User: The target is a response regulator transcription factor from a Chloroflexota bacterium, possibly just one domain of it. The site mixes charged, polar and greasy helix side chains with exposed loop backbone. How does a nanobody satisfy them all?

Target: MTVWCHTHSHIIQRHAIVPRRSRTDGLTGREVEILRRVTSGLTNRQLAEELGVSTRTIDAHLRSVYAKLGVKSRSAATRYAIEHHLV

Starting nanobody: EVQLVESGGGLVQPGGSLTLSCAASGFSVSSLDMAWYRQAPGKKRELVAYIFYDGYTYYMKSVKGRFTISRDNAKNSVYLQMNSLRAEDTAVYYCAAYDNDREENYWGQGTLVTVSS

Here is the predicted structure of the unmutated complex.
């Protein structure tokens, strides 16, 4: 949302004033943290507990992460994280 | 159905060596990703070494050059050769497998490694 008159539906975020979330290869900081936890060996249940969400929600997040990385499996996502120094 | 059984942990002096073994049943070690993780008391579990189904390997920075992960298809086993051990290597070591087709993780019960004078 713009900080001026709401005449456009496009929102200009004030990235220069508010710290931006870290991004790596199209992932948000939250998504990078999820990927790191998966590569550190957390089960989906443990990850759900740490983030305060259901395991179904974790599954959805992982599918979104895999889609953004262009990978189809946890093995490929793990290899991606290693090769891009996200772990 | 799937089982991973770690062995080879024990007490060892700094600078010493130890070989951990992970015997697998219910699947072929050549068909899945295999890994060693470790967890020291009061710390998060961390990836130590990973061997992908295609043989590509990865090591965490603090163990690279000292540890070697390997696979023995004839014995259906995965090994972690640990050399030049340090006190910070003290942890419970877990063998893990990931099956991409079933999207399932499998874990052993762990084997304790203590590096102490």
């Amino acid at each position: 949302m713009t900080v001026w008159c709401h005449t456009h539906s496009h929102i200009i975020q004030r990235h220069a004033i508010v710290p931006r979330r870290s991004r790596t290869d199209g992932l948000t900081g939250r998504e990078v943290e999820i990927l790191r936890r998966v590569t550190s060996g957390l089960t989906n249940r443990q990850l759900a507990e740490e983030l305060g969400v259901s395991t179904r929600t974790i599954d959805a997040h992982l599918r979104s992460v895999y889609a953004k990385l262009g990978v189809k499996s946890r093995s490929a996502a793990t290899r991606y994280a290693i090769e891009h120094h996200l772990v | 159905e799937v089982q991973l059984v770690e062995s080879g942990g024990g007490l060892v002096q700094p600078g010493g060596s130890l070989t951990l073994s992970c015997a697998a049943s219910g699947f072929s070690v050549s068909s899945l990703d295999m890994a060693w993780y470790r967890q020291a008391p009061g710390k998060k579990r961390e990836l130590v070494a990973y061997i992908f189904y295609d043989g590509y390997t990865y090591y965490m920075k603090s163990v690279k050059g000292r540890f070697t992960i390997s696979r023995d298809n004839a014995k259906n086993s995965v090994y972690l050769q640990m050399n030049s051990l340090r006190a910070e290597d003290t942890a419970v070591y877990y063998c893990a497998a990931y099956d991409n087709d079933r999207e399932e993780n499998y874990w052993g019960q762990g084997t304790l490694v203590t590096v102490s004078s």

Reply: It has to cover nonpolar surface while giving buried polar groups new partners in place of water. All structures and outcomes here are computed predictions, with nothing measured experimentally. Each mutant is compared with the baseline, the best design so far, and numbering is sequential along each chain.

User: What does E103D do in CDR3?

Reply: Glu103 has no stable contact with the target, and shortening it is predicted to be harmless. Asp103 hydrogen-bonds to the backbone of target Asn44, but binder Asn100 loses target Ser75. Gains and losses may cancel, and the baseline stays.

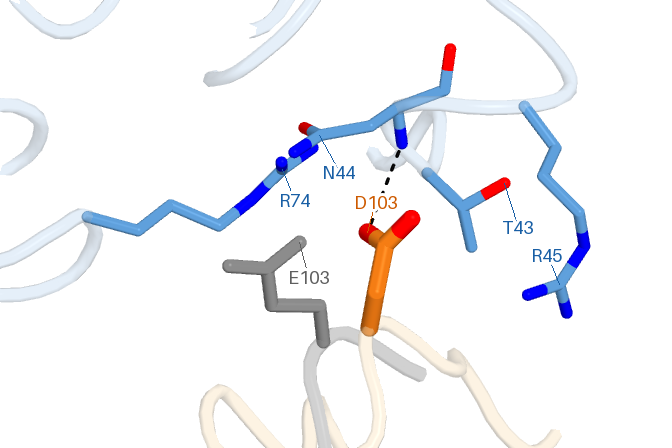
E103D near target Thr43, Asn44, Arg45 and Arg74, with the old side chain gray, the new one orange and the target blue. Only one of the repeated predictions is pictured each time, with dashes for its possible hydrogen bonds; only those that persist from model to model count as bonds in the text.

User: And F52D with N105E?

Reply: Phe52 in CDR2 lies against target Thr78, Arg79 and Ile82, while Asn105 in CDR3 grazes target Leu42 and Arg74. The predicted effect is strongly negative, with no reliable binding arrangement. Losing aromatic cover on the helix is a plausible cause, though either new charge could contribute.

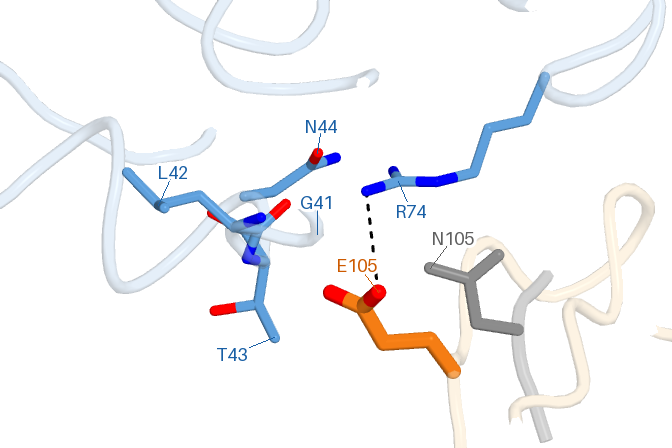
N105E near target Gly41, Leu42, Thr43, Asn44 and Arg74.

User: What about D33E in CDR1?

Reply: Asp33 hydrogen-bonds to target Ser75. The mutant is far inferior by the score, and its placement is uncertain. The charge is unchanged, so the extra methylene probably pushes the carboxylate out of position.

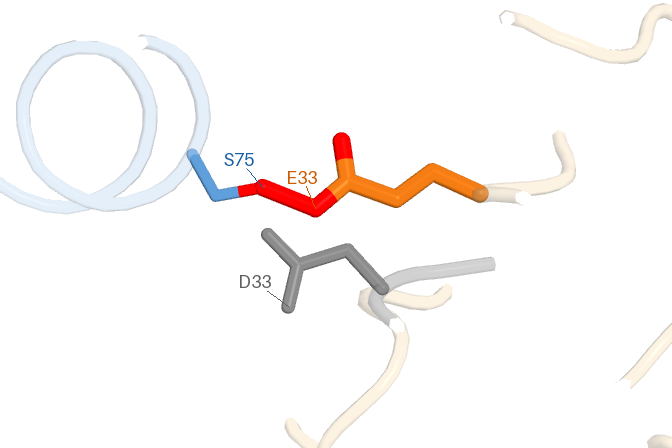
D33E beside target Ser75.

User: How does Y58L fare?

Reply: Tyr58 in CDR2 rests on target Ile82. The predicted effect is neutral, so the baseline stands. Leu58 touches target Arg79, Ile82 and Glu83, suggesting that an aliphatic side chain can do this packing job too.

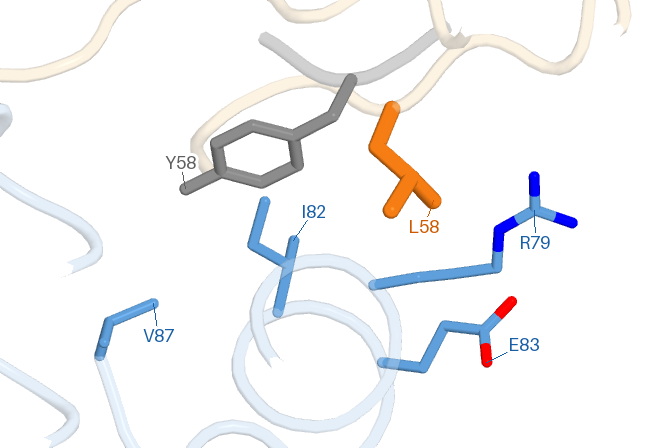
Y58L with target Arg79, Ile82, Glu83 and Val87.

User: What happens with D33N?

Reply: This turns the acid that bonds to target Ser75 into an amide. It is predicted to be very harmful, leaving no trustworthy complex. Taken with D33E, it suggests that the position needs both aspartate's charge and its short reach.

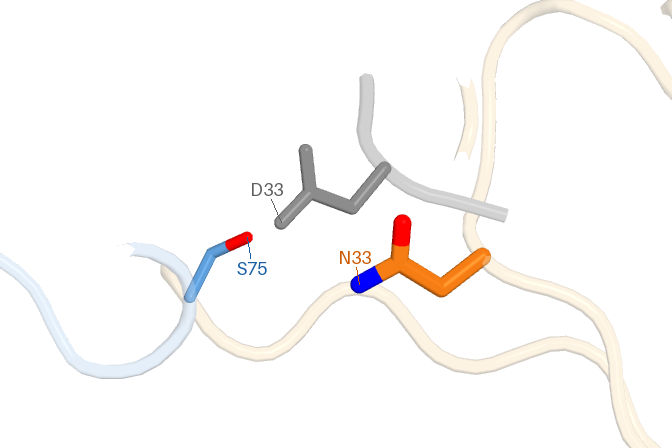
D33N beside target Ser75.

User: And N100P in CDR3?

Reply: Asn100 hydrogen-bonds to target Ser73 and the backbone of target Ser75. By the score the mutant is level with the baseline, and it is not kept. Pro100 makes no lasting contact, so those bonds may be worth little more than bonds to water.

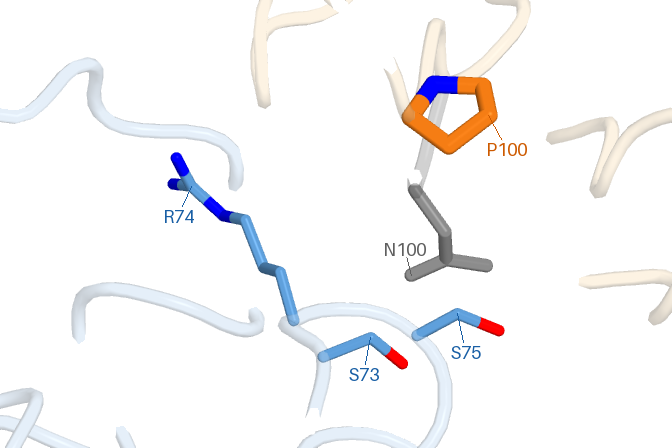
N100P near target Ser73, Arg74 and Ser75.

User: What if Y98F accompanies E103D?

Reply: Tyr98 in CDR3 leans on target Arg74, while Glu103 has no regular partner. The predicted effect is positive, and both mutations enter the baseline. The binder shifts, and Phe98 only brushes target Gly41. Asp103 sits against target Thr43 and Asn44 and bonds to the backbone of target Asn44 and Arg45.

Backbone amides at the start of a helix generally suit a short carboxylate. Yet E103D alone is neutral, so removing the tyrosine hydroxyl seems to matter, by itself or by letting Asp103 settle.

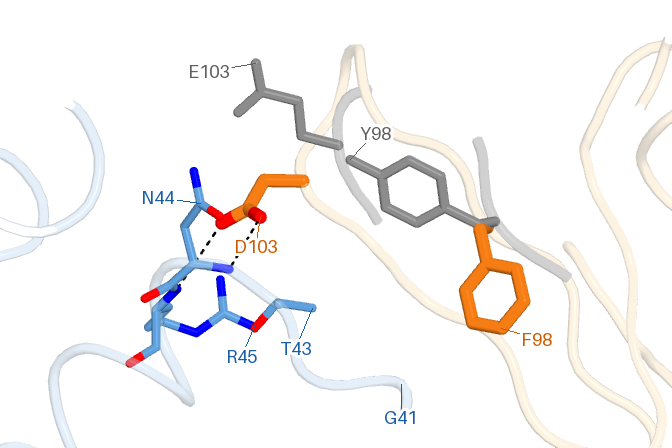
E103D and Y98F with target Gly41, Thr43, Asn44 and Arg45.

User: What does D54I do?

Reply: Asp54 in CDR2 forms a salt bridge with target Arg79. The mutant scores as far inferior and cannot be placed with confidence. Isoleucine offers the arginine no countercharge, which likely explains the loss.

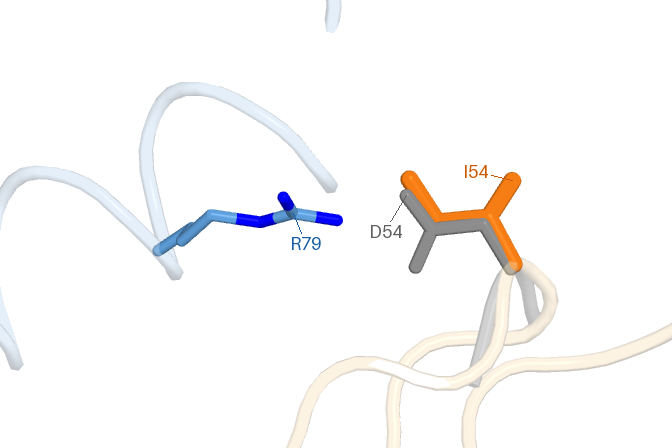
D54I beside target Arg79.

User: How about F52Q with N105T?

Reply: Phe52 now covers target Thr78 and Arg79. Asn105 bonds to the backbone of target Gly41 and touches target Thr43. The pair has a large negative predicted effect, and no dependable interface emerges. Glutamine may pack poorly or threonine may fall short of the loop, but the two cannot be separated.

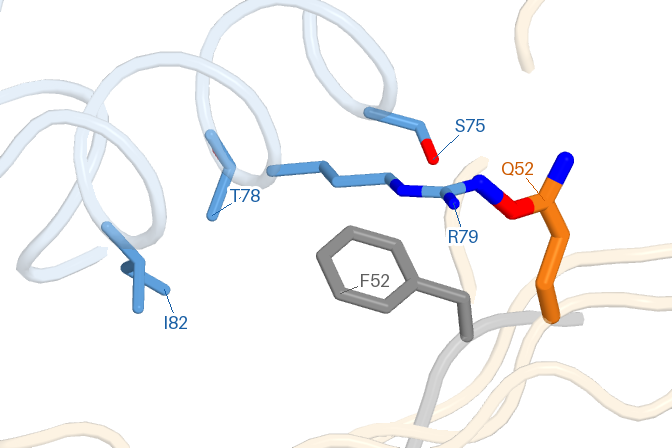
F52Q with target Ser75, Thr78, Arg79 and Ile82.

User: And F52E with Y56F?

Reply: Both original CDR2 rings touch target Arg79, and Tyr56 also hydrogen-bonds to target Glu83. Changing them is predicted to be severely harmful, with the binding geometry unresolved. Burying a carboxylate at position 52 could be costly, as could losing the tyrosine's bond.

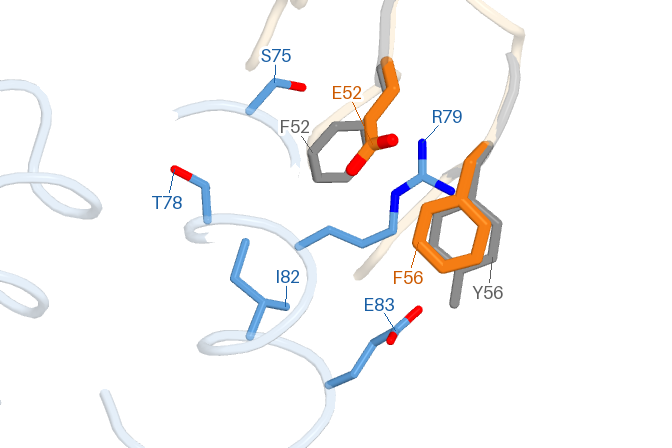
F52E and Y56F with target Ser75, Thr78, Arg79, Ile82 and Glu83.

User: What about D54Q with N105Q?

Reply: Asp54 pairs with target Arg79, and Asn105 holds the backbone of target Gly41. This mutant is inferior by the score. Gln54 has no persistent partner, and Gln105 moves to target Arg74. In the shifted complex, binder Asp33 leaves target Ser75 to pair with target Arg79, which may partly make up for the missing salt bridge.

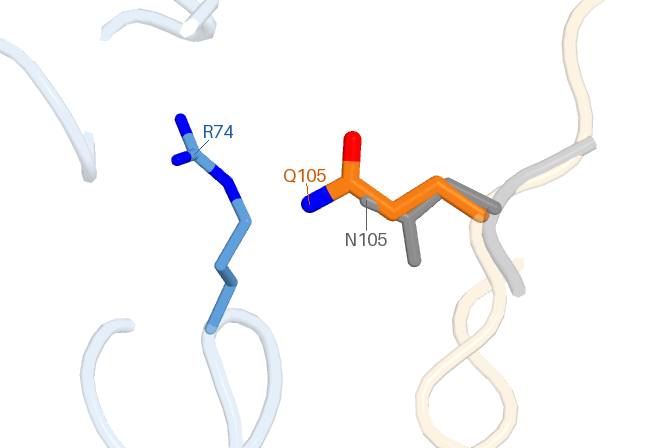
N105Q beside target Arg74.

User: What comes of D54W with D103Q?

Reply: Asp54 supplies the bridge to target Arg79, and Asp103 bonds to the target backbone at Asn44 and Arg45. The predicted effect is sharply negative, and the binder finds no convincing position. Both acids give way to larger neutral groups, so lost charge and crowding are each possible causes.

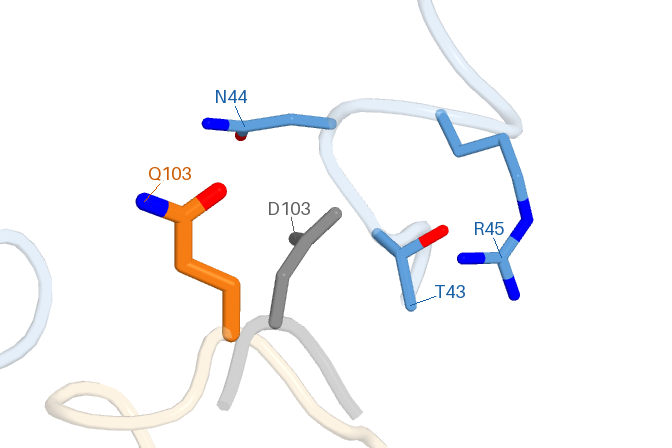
D103Q near target Thr43, Asn44 and Arg45.

User: And F52L alone?

Reply: The Phe52 ring lies over target Thr78 and Arg79. Leucine is predicted to be highly harmful, and its contacts cannot be assigned reliably. Hydrophobicity alone seems insufficient: a flat ring probably fits along the arginine as a branched chain cannot.

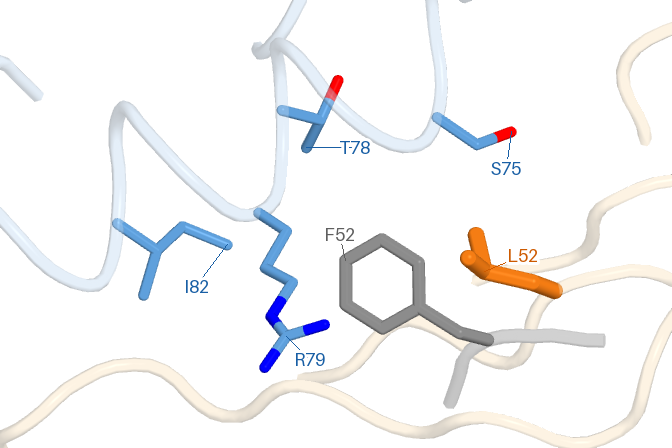
F52L with target Ser75, Thr78, Arg79 and Ile82.

User: What does Y53T do?

Reply: Tyr53 in CDR2 only skims target Ser75. The mutation is predicted to be helpful and joins the baseline. Thr53 makes no consistent target contact, so the contacts do not explain the gain. A smaller residue might help position its neighbours, Phe52 and Asp54.

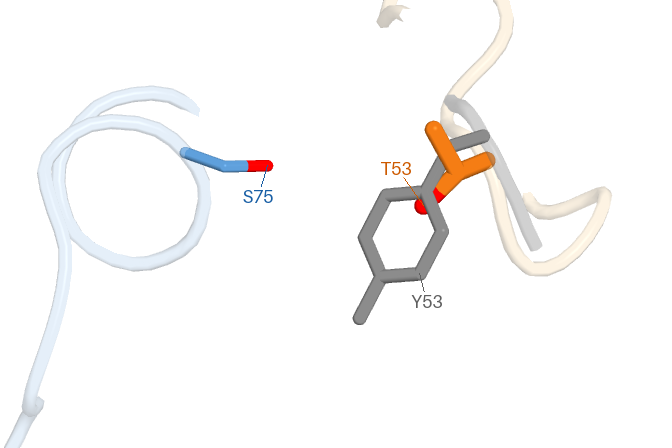
Y53T near target Ser75.

User: How about F52Y with E104R?

Reply: In this baseline Phe52 meets target Arg79 and Ile82, while Glu104 in CDR3 hardly reaches target Thr43. By the score the pair is much inferior, with no credible docked arrangement. The added hydroxyl may not fit, or the new arginine may be repelled by the target's arginines.

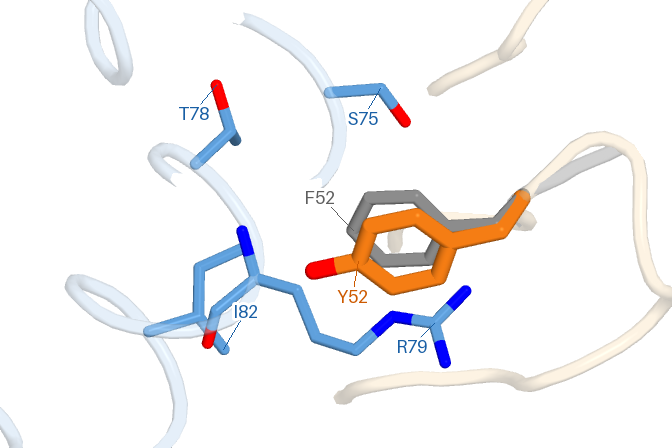
F52Y with target Ser75, Thr78, Arg79 and Ile82.

User: And Y56D with F98G?

Reply: Tyr56 contacts target Arg79 and Glu83, and Phe98 lightly touches target Gly41. A strongly negative effect is predicted, and the complex becomes uncertain. Asp56 might repel target Glu83, while glycine might leave a cavity or loosen CDR3.

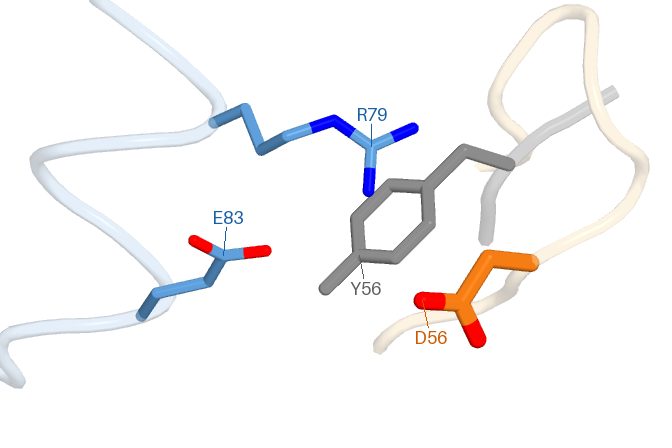
Y56D near target Arg79 and Glu83.

User: What about T57I with N100F?

Reply: Thr57 in CDR2 has no settled target contact, and Asn100 now rests on target Arg74. The mutant is superior by the score and becomes the baseline. Phe100 covers target Arg74 and Ser75, while Ile57 still lacks a steady partner.

Binder Tyr37 gains a hydrogen bond to the backbone of target Gly41, and binder Asn105 gains one to target Gln46, although binder Tyr56 loses its bond to target Glu83. Broader packing by the ring is a plausible reason for the gain, but Ile57 could contribute indirectly.

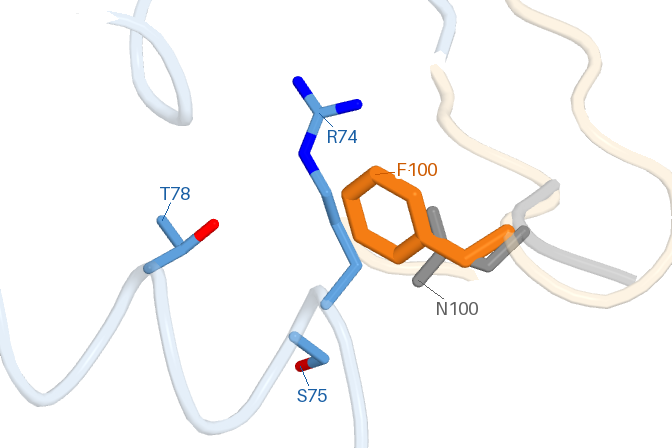
N100F with target Arg74, Ser75 and Thr78.

User: Which design ranks highest overall?

Reply: The one carrying Y53T, T57I, Y98F, N100F and E103D. It is far superior to the start by the score, and its interface is confidently predicted.

Sequence: EVQLVESGGGLVQPGGSLTLSCAASGFSVSSLDMAWYRQAPGKKRELVAYIFTDGYIYYMKSVKGRFTISRDNAKNSVYLQMNSLRAEDTAVYYCAAFDFDRDENYWGQGTLVTVSS

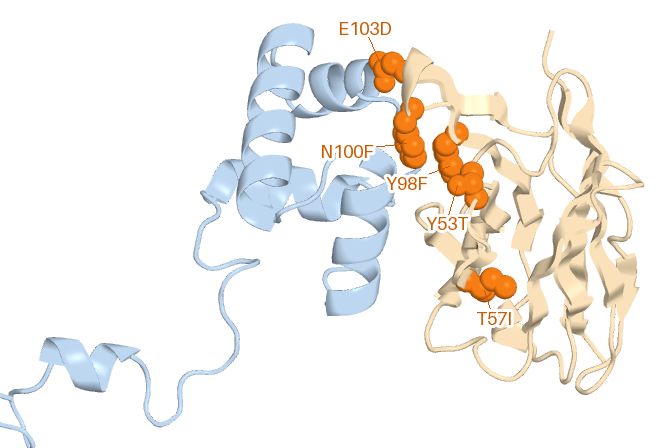
The whole complex, with the target pale blue, the binder pale orange and side chains that differ from the start as orange spheres.

User: What does this target want from a binder?

Reply: The predictions favor Asp33 facing target Ser75, Asp54 paired with target Arg79, and Phe52 over target Thr78, Arg79 and Ile82. They also favor polar partners for the target's backbone: framework Tyr37 and CDR3 Asn105 at the loop around target Gly41, and Asp103 at the adjoining helix.

Threonine is preferred to tyrosine at binder position 53. Phenylalanines at 98 and 100 fit well, though each is seen only alongside another mutation, and position 58 accepts tyrosine or leucine.

The predictions argue against lengthening or neutralizing Asp33, removing the charge of Asp54, or replacing Phe52, even with leucine.